Target, a group 1 glycosyl transferase from Phocaeicola (possibly one domain of it): MQEKILIIAHLSFSGMGPYVSEIVNTLSPNDNINYFFFDMEDNFFEKNVKPELHSKSIFFKFHHGIISKADFLLGYYSAKYRRKLLSYCVKNEITIVHFINGCTDTKVLNKLHKKGIKTLVTVHDLHPHEQKKEFYKIWKYKVLAKQEMQNFKICPNLLTNSRLQYEELKRMFPEKNIFFHEFPSLVSSEIKNGNEIPPELRELQNKYILFFGRIEEYKGIGLLFDAFCQSSILNNKYTLVLAGKGKLPTKITDQTHNVILINRYIADKEIAYLYRNAAAVVYPYISATQSGVLSLACFFCTPMLVSDIPYFTSMVRQSKIAMTFKSGCIEDLTKQLKCLLNSDTLQMEKDQQVFYNKYYSNVSIRNSLLNIYLNLK

Starting design, a 69-residue minibinder: MSKEDKELFERFLYLHAKLKKNPGDEKTNDQYVDVIIMLQNVIQDLIESGEFTPEDFEILKKMMDLFFP

Predicted starting complex, target first:
């Protein structure tokens, strides 16, 4: 029996856009898969989903404002779009619906099941990070998390990209089909083929230590800055390059000796230079459940230091792709970074290449996902 | 909305005010989250059935104003 799949993506912000597009772009127009994308005014999915899939794709546009707030109260699907989705599934003989970036709409799940349609829900964060936010924003996240948990209980098939979450989901739901595939690579075609030098680095003569990524509190950029500034060996011998868009901690300024701030969106064509020419890259994260960030360092074979948070240690235990330091500890960060910078990293670089090809290749992701669709309940 | 649904809305208002005075009250926190989810279901059912009235819209607007000040 040939399965006909509909992939639904209802979110394009907070990293969910690139996550979806990198997975979907591993798939072929010859696969028996159709797509339903919720796009915002920036048209992220229409721009980033490869053209070969567009004839099989629906790109729905939302207007911001009151409609967006009302959609929160109704879940991620309005009653009008819910009816359209169900009608589409019946008319096109869809047999599988995959909610690729979560589902908070219990009514859609129940209606699909009544029609004999199999469902798969991808679990991104089983335990969402608590953040200090305005009172009403904390409640919004708690409501969404509770609704998602209810849908995890209802859906027979769950998928995650975290090995730690995979084991936890198997324990929590021993009666369900729990699936895993690797988190998609962040290395796009434009990144692979890029050769532009960031203007801020054009005249740099020193070797440099790299931080790259959107600036978020949980990524620990302040810890790395402190470790660099407090070590005369590091700050006299190396430059610290902090690259990415976001709000910097106020202590981090462009007046610090041997620190270069690239506090803007980094073009894909610039990322290859950043990684190829770094003496080391550091991911001093305080927390993370899933991240594709390791794929960049592994692809470019950049010496890598990561914190010992559970996600990173679960990934590095299988291969010697990075050194680790105790999360939150400036002294250990400094120690391990000095050790890495003085080490022969040839074997780490070889292990990174093997790890990338095994876990992040487009063929690996596509084959895993297609096999998952063949084994749904 | 039924009489029971309107009572649920009044419970939402009560819990919202109580948490505004004491945001750290975890028991009231849990009750408030549950009431929001129940009201979301009521509103969705009314919209799908076509039974959503101007009065129901004013209740929704009140919720939105309190939830997104």
């Amino acid at each position: 029996m040939q399965e006909k799949i509909l992939i639904i993506a209802h979110l394009s912000f907070s990293g969910m856009g690139p996550y979806v597009s990198e997975i979907v772009n591993t798939l072929s127009p010859n696969d028996n898969i159709n797509y339903f994308f919720f796009d915002m005014e920036d048209n992220f999915f229409e721009k980033n989903v490869k053209p070969e899939l567009h004839s099989k794709s629906i790109f729905f546009k939302f207007h911001h404002g009151i409609i967006s707030k009302a959609d929160f109260l109704l879940g991620y699907y309005s009653a009008k779009y819910r009816r359209k989705l169900l009608s589409y599934c019946v008319k096109n003989e869809i047999t599988i619906v995959h909610f690729i970036n979560g589902c908070t709409d219990t009514k859609v799940l129940n209606k699909l099941h009544k029609k004999g349609i199999k469902t798969l829900v991808t679990v991104h964060d089983l335990h969402p990070h608590e953040q200090k936010k305005e009172f009403y924003k904390i409640w919004k996240y708690k409501v969404l998390a509770k609704q998602e948990m209810q849908n995890f209980k209802i859906c027979p098939n769950l998928l995650t990209n975290s090995r730690l979450q995979y084991e936890e989901l198997k324990r929590m739901f021993p009666e369900k089909n729990i699936f895993f595939h690797e988190f998609p690579s962040l290395v796009s075609s434009e990144i692979k083929n890029g050769n532009e030098i960031p203007p801020e680095l054009r005249e740099l003569q020193n070797k440099y230590i790299l931080f790259f990524g959107r600036i978020e509190e949980y990524k620990g950029i302040g810890l790395l800055f402190d470790a660099f500034c407090q070590s005369s060996i590091l700050n006299n011998k190396y430059t610290l390059v902090l690259a990415g868009k976001g709000k910097l901690p106020t202590k981090i300024t462009d007046q610090t000796h041997n620190v270069i701030l690239i506090n803007r969106y980094i073009a894909d064509k610039e990322i290859a230079y950043l990684y190829r020419n770094a003496a080391a890259v550091v991911y001093p994260y305080i927390s993370a459940t899933q991240s594709g960030v390791l794929s960049l360092a592994c692809f470019f074979c950049t010496p890598m230091l990561v914190s010992d948070i559970p996600y990173f240690t679960s990934m590095v235990r299988q291969s010697k792709i990075a050194m680790t330091f105790k999360s939150g500890c400036i002294e250990d960060l400094t120690k391990q970074l000095k050790c890495l910078l003085n080490s022969d990293t040839l074997q780490m670089e070889k292990d990174q290449q093997v790890f990338y090809n095994k876990y992040y290749s487009n063929v690996s992701i596509r084959n895993s996902l297609l096999n998952i669709y063949l084994n749904l309940k | 909305m039924s009489k029971e649904d309107k009572e649920l809305f009044e419970r939402f208002l009560y819990l919202h005010a109580k948490l505004k005075k004491n945001p750290g009250d975890e028991k009231t926190n849990d009750q408030y989250v549950d009431v929001i989810i129940m009201l979301q279901n009521v509103i969705q059912d009314l919209i799908e059935s076509g039974e959503f009235t101007p009065e129901d819209f004013e209740i929704l607007k009140k919720m939105m104003d309190l939830f997104f000040p």

The site is mostly helical. Target Phe72, Leu73, Leu74, Phe135, Trp139 and Val143 provide a hydrophobic surface, accompanied by the positive charges of Arg82, Lys107, Lys111, Lys142 and Lys146. The binder engages it chiefly through helix 2, with support from helix 1, helix 3 and the C-terminal loop. All structures here are computed, and each effect on binding is judged from a model's assessment of the interface rather than measured.

## Variant 1: Positions 32, 45 and 48

Tyr32His/Asp45Gln/Glu48Tyr, all in helix 2, is predicted to bind worse than the starting design, which remains the incumbent. Originally, binder Tyr32 rests on target Trp139, binder Asp45 pairs with target Lys107, and binder Glu48 forms salt bridges with target Arg82 and Lys111. The variant cannot be placed reliably. Removing two acids opposite a basic patch is a plausible cost, but no mutation can be blamed individually.

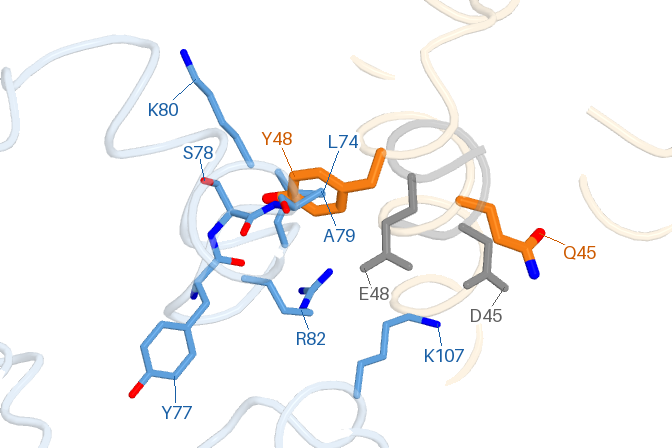
Glu48Tyr and Asp45Gln are laid onto the earlier design's pose near target Arg82 and Lys107, with old side chains gray, new ones orange and target residues blue. In every panel, a dashed line is a polar contact in that particular model; the discussion ignores those that don't recur across predictions.

## Variant 2: Position 29

With Asn29Met in helix 2, predicted binding is far stronger. The asparagine only grazes target Trp139 and Lys142, whereas methionine lies against both and reaches target Phe135. A flexible, nonpolar side chain probably suits these aromatic rings and the lysine's hydrocarbon stem better than a short amide does. Binder Ile36 also gains contact with target Trp139, while binder Glu48 loses contact with target Ala79. This variant becomes the incumbent.

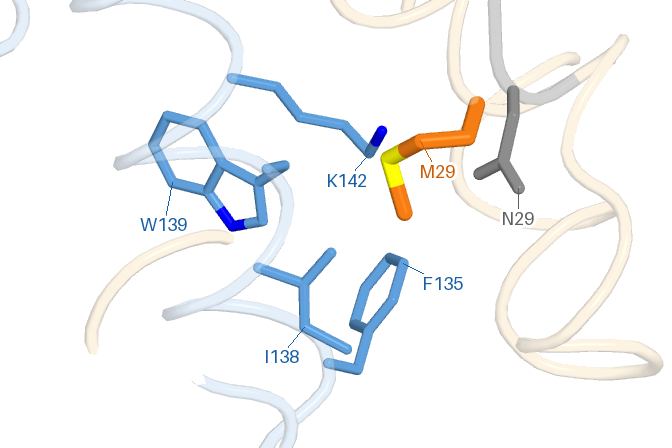
Asn29Met is shown with target Phe135, Ile138, Trp139 and Lys142.

## Variant 3: Position 64

Met64Ile, in helix 3, leaves predicted binding about the same. The incumbent's methionine touches target Ala70, while the shorter, branched isoleucine merely brushes target Leu73. That suggests the alanine contact contributes little in this setting. Methionine stays.

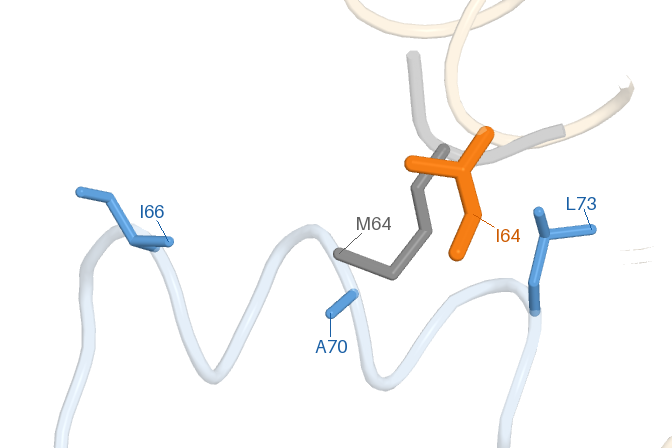
Met64Ile appears beside target Ile66, Ala70 and Leu73.

## Variant 4: Position 48

Glu48Asp in helix 2 is predicted to bind worse and is not kept. Glutamate forms salt bridges with target Arg82 and Lys111. Aspartate carries the same charge but is one methylene shorter, and makes only marginal contact with target Ala79, Arg82 and Lys107. The likely lesson is that the charge needs enough reach to meet its partners.

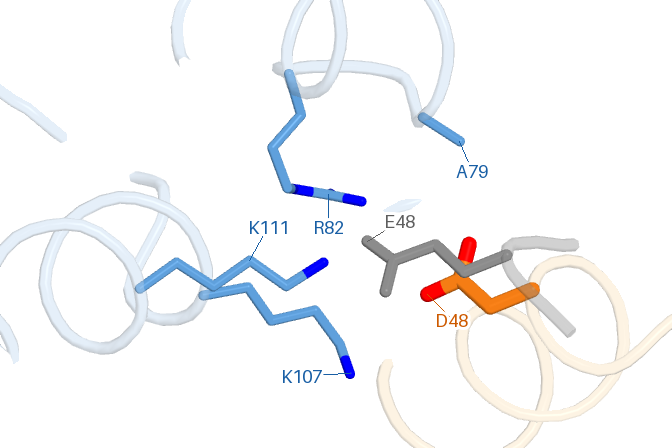
Glu48Asp is drawn with target Ala79, Arg82, Lys107 and Lys111.

## Variant 5: Tyrosine at 68

Phe68Tyr, in the C-terminal loop, makes no appreciable difference to predicted binding. Both rings lie against target Lys69, and tyrosine adds a hydrogen bond to that residue's backbone. Meanwhile, binder Val33 loses contact with target Lys146. The new bond may be offset by that loss or by the cost of taking the hydroxyl out of water. The incumbent stands.

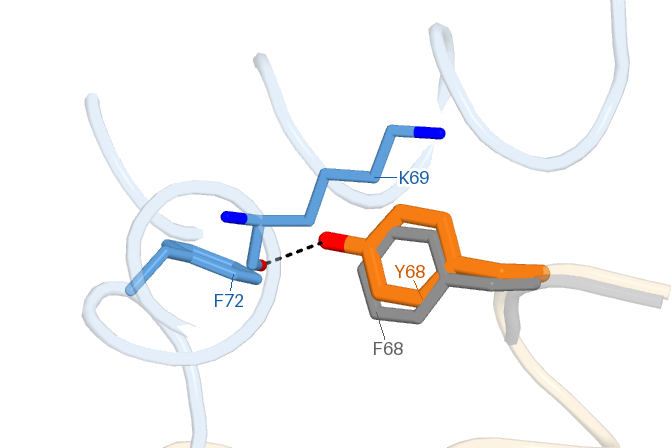
Phe68Tyr is shown near target Lys69 and Phe72.

## Variant 6: Tryptophan at 68

Phe68Trp is predicted to bind about as well as the incumbent. The larger ring sits against target Lys69, as phenylalanine does, and finds no additional partner. Extra aromatic area appears to offer nothing at this loop position, so phenylalanine is retained.

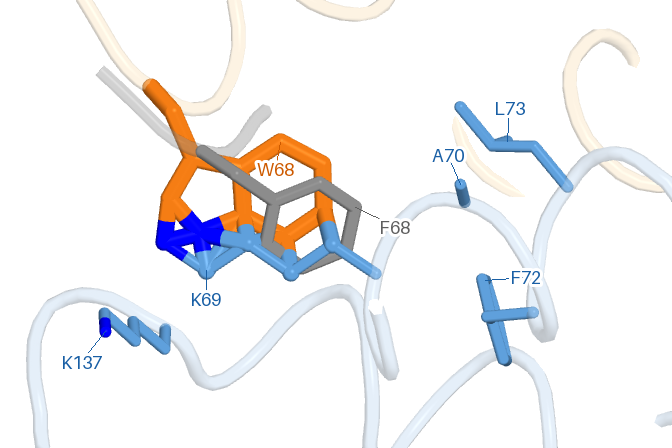
Phe68Trp appears with target Lys69, Ala70, Phe72, Leu73 and Lys137.

## Variant 7: Positions 40, 48 and 64

For Gln40Tyr/Glu48Gln/Met64Tyr, spanning helices 2 and 3, predicted binding is far weaker, and the set is dropped. In the incumbent, binder Gln40 hydrogen-bonds to target Gln147 and the backbone of target Phe72. Binder Glu48 holds its salt bridges, and binder Met64 touches target Ala70. The variant has no dependable bound arrangement. Disrupted hydrogen bonds, lost charge and crowding by the new rings could each contribute, but their effects cannot be separated.

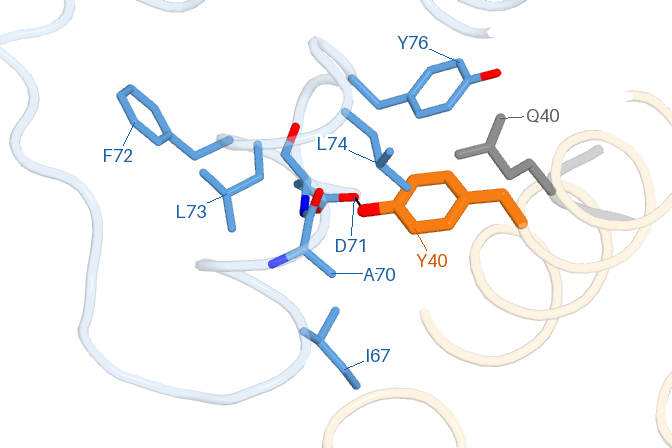
Gln40Tyr is drawn among target Asp71, Phe72, Leu73 and Leu74.

## Variant 8: Positions 16, 33 and 68

His16Trp/Val33Asp/Phe68Asp is predicted to bind far worse, leaving the incumbent in place. Before mutation, binder His16 in helix 1 scarcely reaches target Phe135, binder Val33 in helix 2 nestles against target Lys142, Val143 and Lys146, and binder Phe68 lies on target Lys69. The variant's placement is too uncertain to assign contacts. Lysines can serve as nonpolar packing surfaces, so aspartate may fit poorly despite its complementary charge, though the tryptophan could also be responsible.

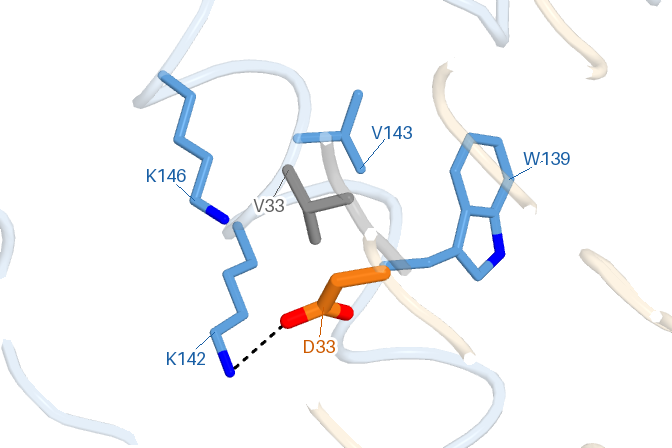
Val33Asp is shown with target Trp139, Lys142, Val143 and Lys146.

## Variant 9: Position 43

With Ile43Phe in helix 2, predicted binding is essentially unchanged. Either side chain meets target Leu74, and binder Phe52 now touches that leucine too. Isoleucine seems to provide enough hydrophobic cover already, and it stays.

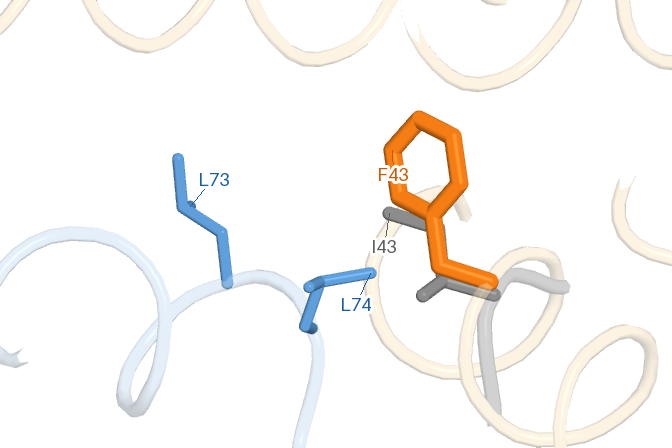
Ile43Phe appears beside target Leu73 and Leu74.

## Variant 10: Position 47

Ile47Asn, in helix 2, comes out roughly level with the incumbent in predicted binding and is not adopted. Isoleucine contacts target Leu74 and Tyr76, while asparagine keeps only the leucine. Binder Gln44 trades its hydrogen bond with target Arg82 for contact with target Leu74, and binder Met64 reaches target Lys69. These gains and losses may cancel.

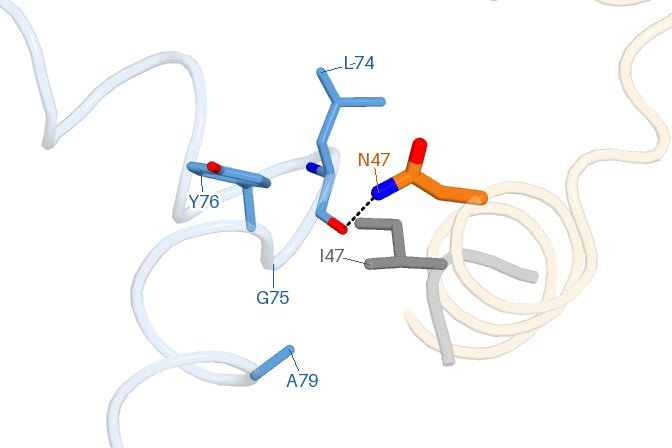
Ile47Asn is drawn with target Leu74, Gly75, Tyr76 and Ala79.

## Variant 11: Position 44

Gln44Tyr in helix 2 weakens predicted binding. Glutamine lies against target Gly75 and hydrogen-bonds to target Arg82. Tyrosine touches target Leu74, Gly75 and Lys107 but lacks that bond. Since the bond also disappears in variant 10 without a net penalty, the ring's bulk may be part of the problem. Glutamine is kept.

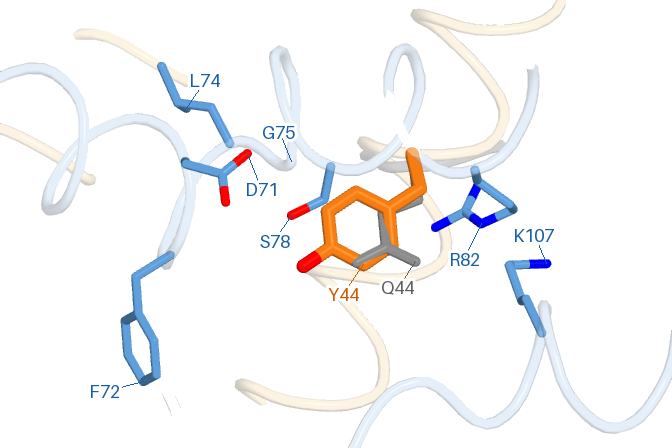
Gln44Tyr is shown near target Leu74, Gly75, Arg82 and Lys107.

## Variant 12: Position 41

Asn41Asp, in helix 2, is predicted to bind worse, so the incumbent holds. Both side chains only skim target Lys107, and the acid forms no salt bridge. Elsewhere, binder Gln40 moves its hydrogen bond from the backbone of target Phe72 to that of target Leu74. Binder Val33 and Gln44 lose contact with target Lys146 and Gly75, respectively, while binder Ile47 gains target Ile67. The local contacts do not explain the result, though these wider shifts might.

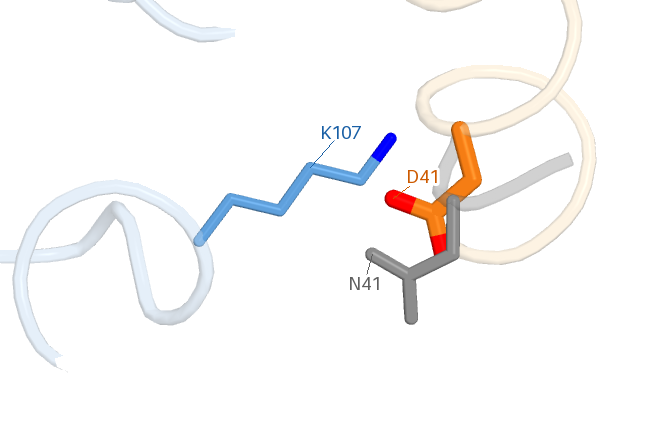
Asn41Asp appears with target Lys107.

## Variant 13: Position 67

Phe67Leu in helix 3 is predicted to bind better and joins Asn29Met in the incumbent. Leucine preserves the ring's contacts with target Leu73 and Trp139, and neighboring binder Phe68 now reaches that tryptophan as well. The smaller side chain may let the binder's C-terminal end settle more closely.

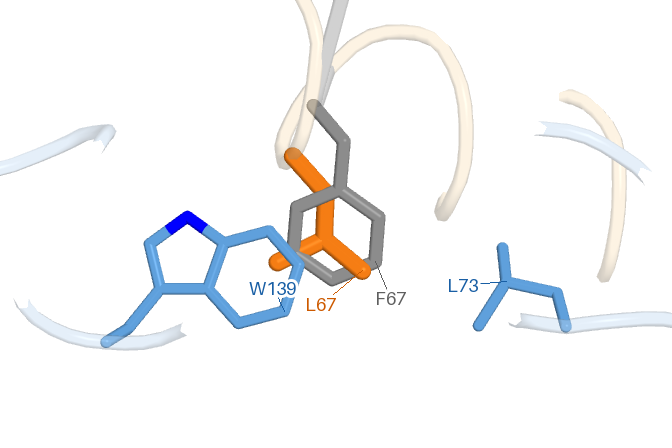
Phe67Leu is drawn with target Leu73 and Trp139.

## Variant 14: Positions 36, 60 and 64

Ile36Tyr/Leu60Ala/Met64Leu gives stronger predicted binding, and all three mutations are carried forward. In helix 2, binder Tyr36 keeps isoleucine's contacts with target Trp139 and Val143 and extends to target Phe72 and Leu73. In helix 3, binder Ala60 largely gives up leucine's contacts with target Leu73 and Leu74. Binder Leu64 retains target Ala70 and Leu73 but loses target Lys69, all touched by methionine in the preceding incumbent.

Binder Ile43 and Ile47 gain contact with target Leu73 and Tyr76, respectively. Binder Gln44 hydrogen-bonds to the backbone of target Leu73, which binder Leu67 no longer touches. The tyrosine may bridge two hydrophobic patches while helix 3 makes room, but the credit belongs to the combination.

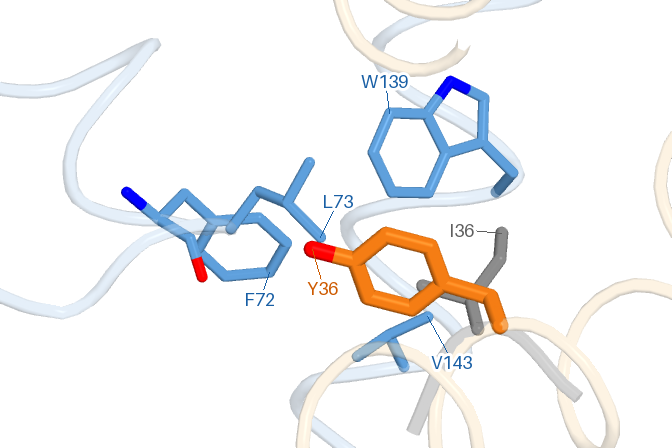
Ile36Tyr is shown among target Phe72, Leu73, Trp139 and Val143.

## The resulting design

The best design overall carries Asn29Met/Ile36Tyr/Leu60Ala/Met64Leu/Phe67Leu. It is predicted to bind far better than the start, and its interface is modelled with confidence.

Final sequence: MSKEDKELFERFLYLHAKLKKNPGDEKTMDQYVDVYIMLQNVIQDLIESGEFTPEDFEIAKKMLDLLFP

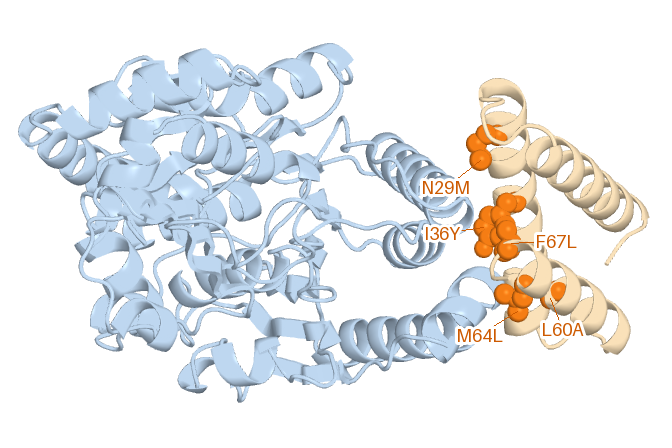
The whole final complex shows the target in pale blue and the binder in pale orange, with side chains that differ from the start as orange spheres.

## What this target wants

The predictions favor broad hydrophobic cover around target Phe135 and Trp139, supplied by binder Met29, Tyr32, Tyr36, Leu67 and Phe68. Methionine at 29 has the strongest individual support, followed by leucine at 67. Tyrosine at 36 is supported only together with Ala60 and Leu64. Nonpolar binder Val33 and Ile37 cover target Val143 and Lys146, while binder Ile43 and Ile47 cover target Leu74.

The favored polar arrangement has hydrogen-bonding glutamines at binder positions 40 and 44, and a glutamate at 48 long enough to reach target Arg82. Binder Asp30 and Asp34 pair with target Lys146, and binder Asp45 with target Lys107, although none of these aspartates is tested alone.

The predictions are indifferent to phenylalanine at binder position 43, asparagine at 47, isoleucine at 64 and larger aromatics at 68. They disfavor aspartate at 41 or 48, tyrosine at 44, and the tested combinations that remove salt bridges or replace nonpolar contacts with acids. A nearby target lysine is not enough reason to add a negative charge.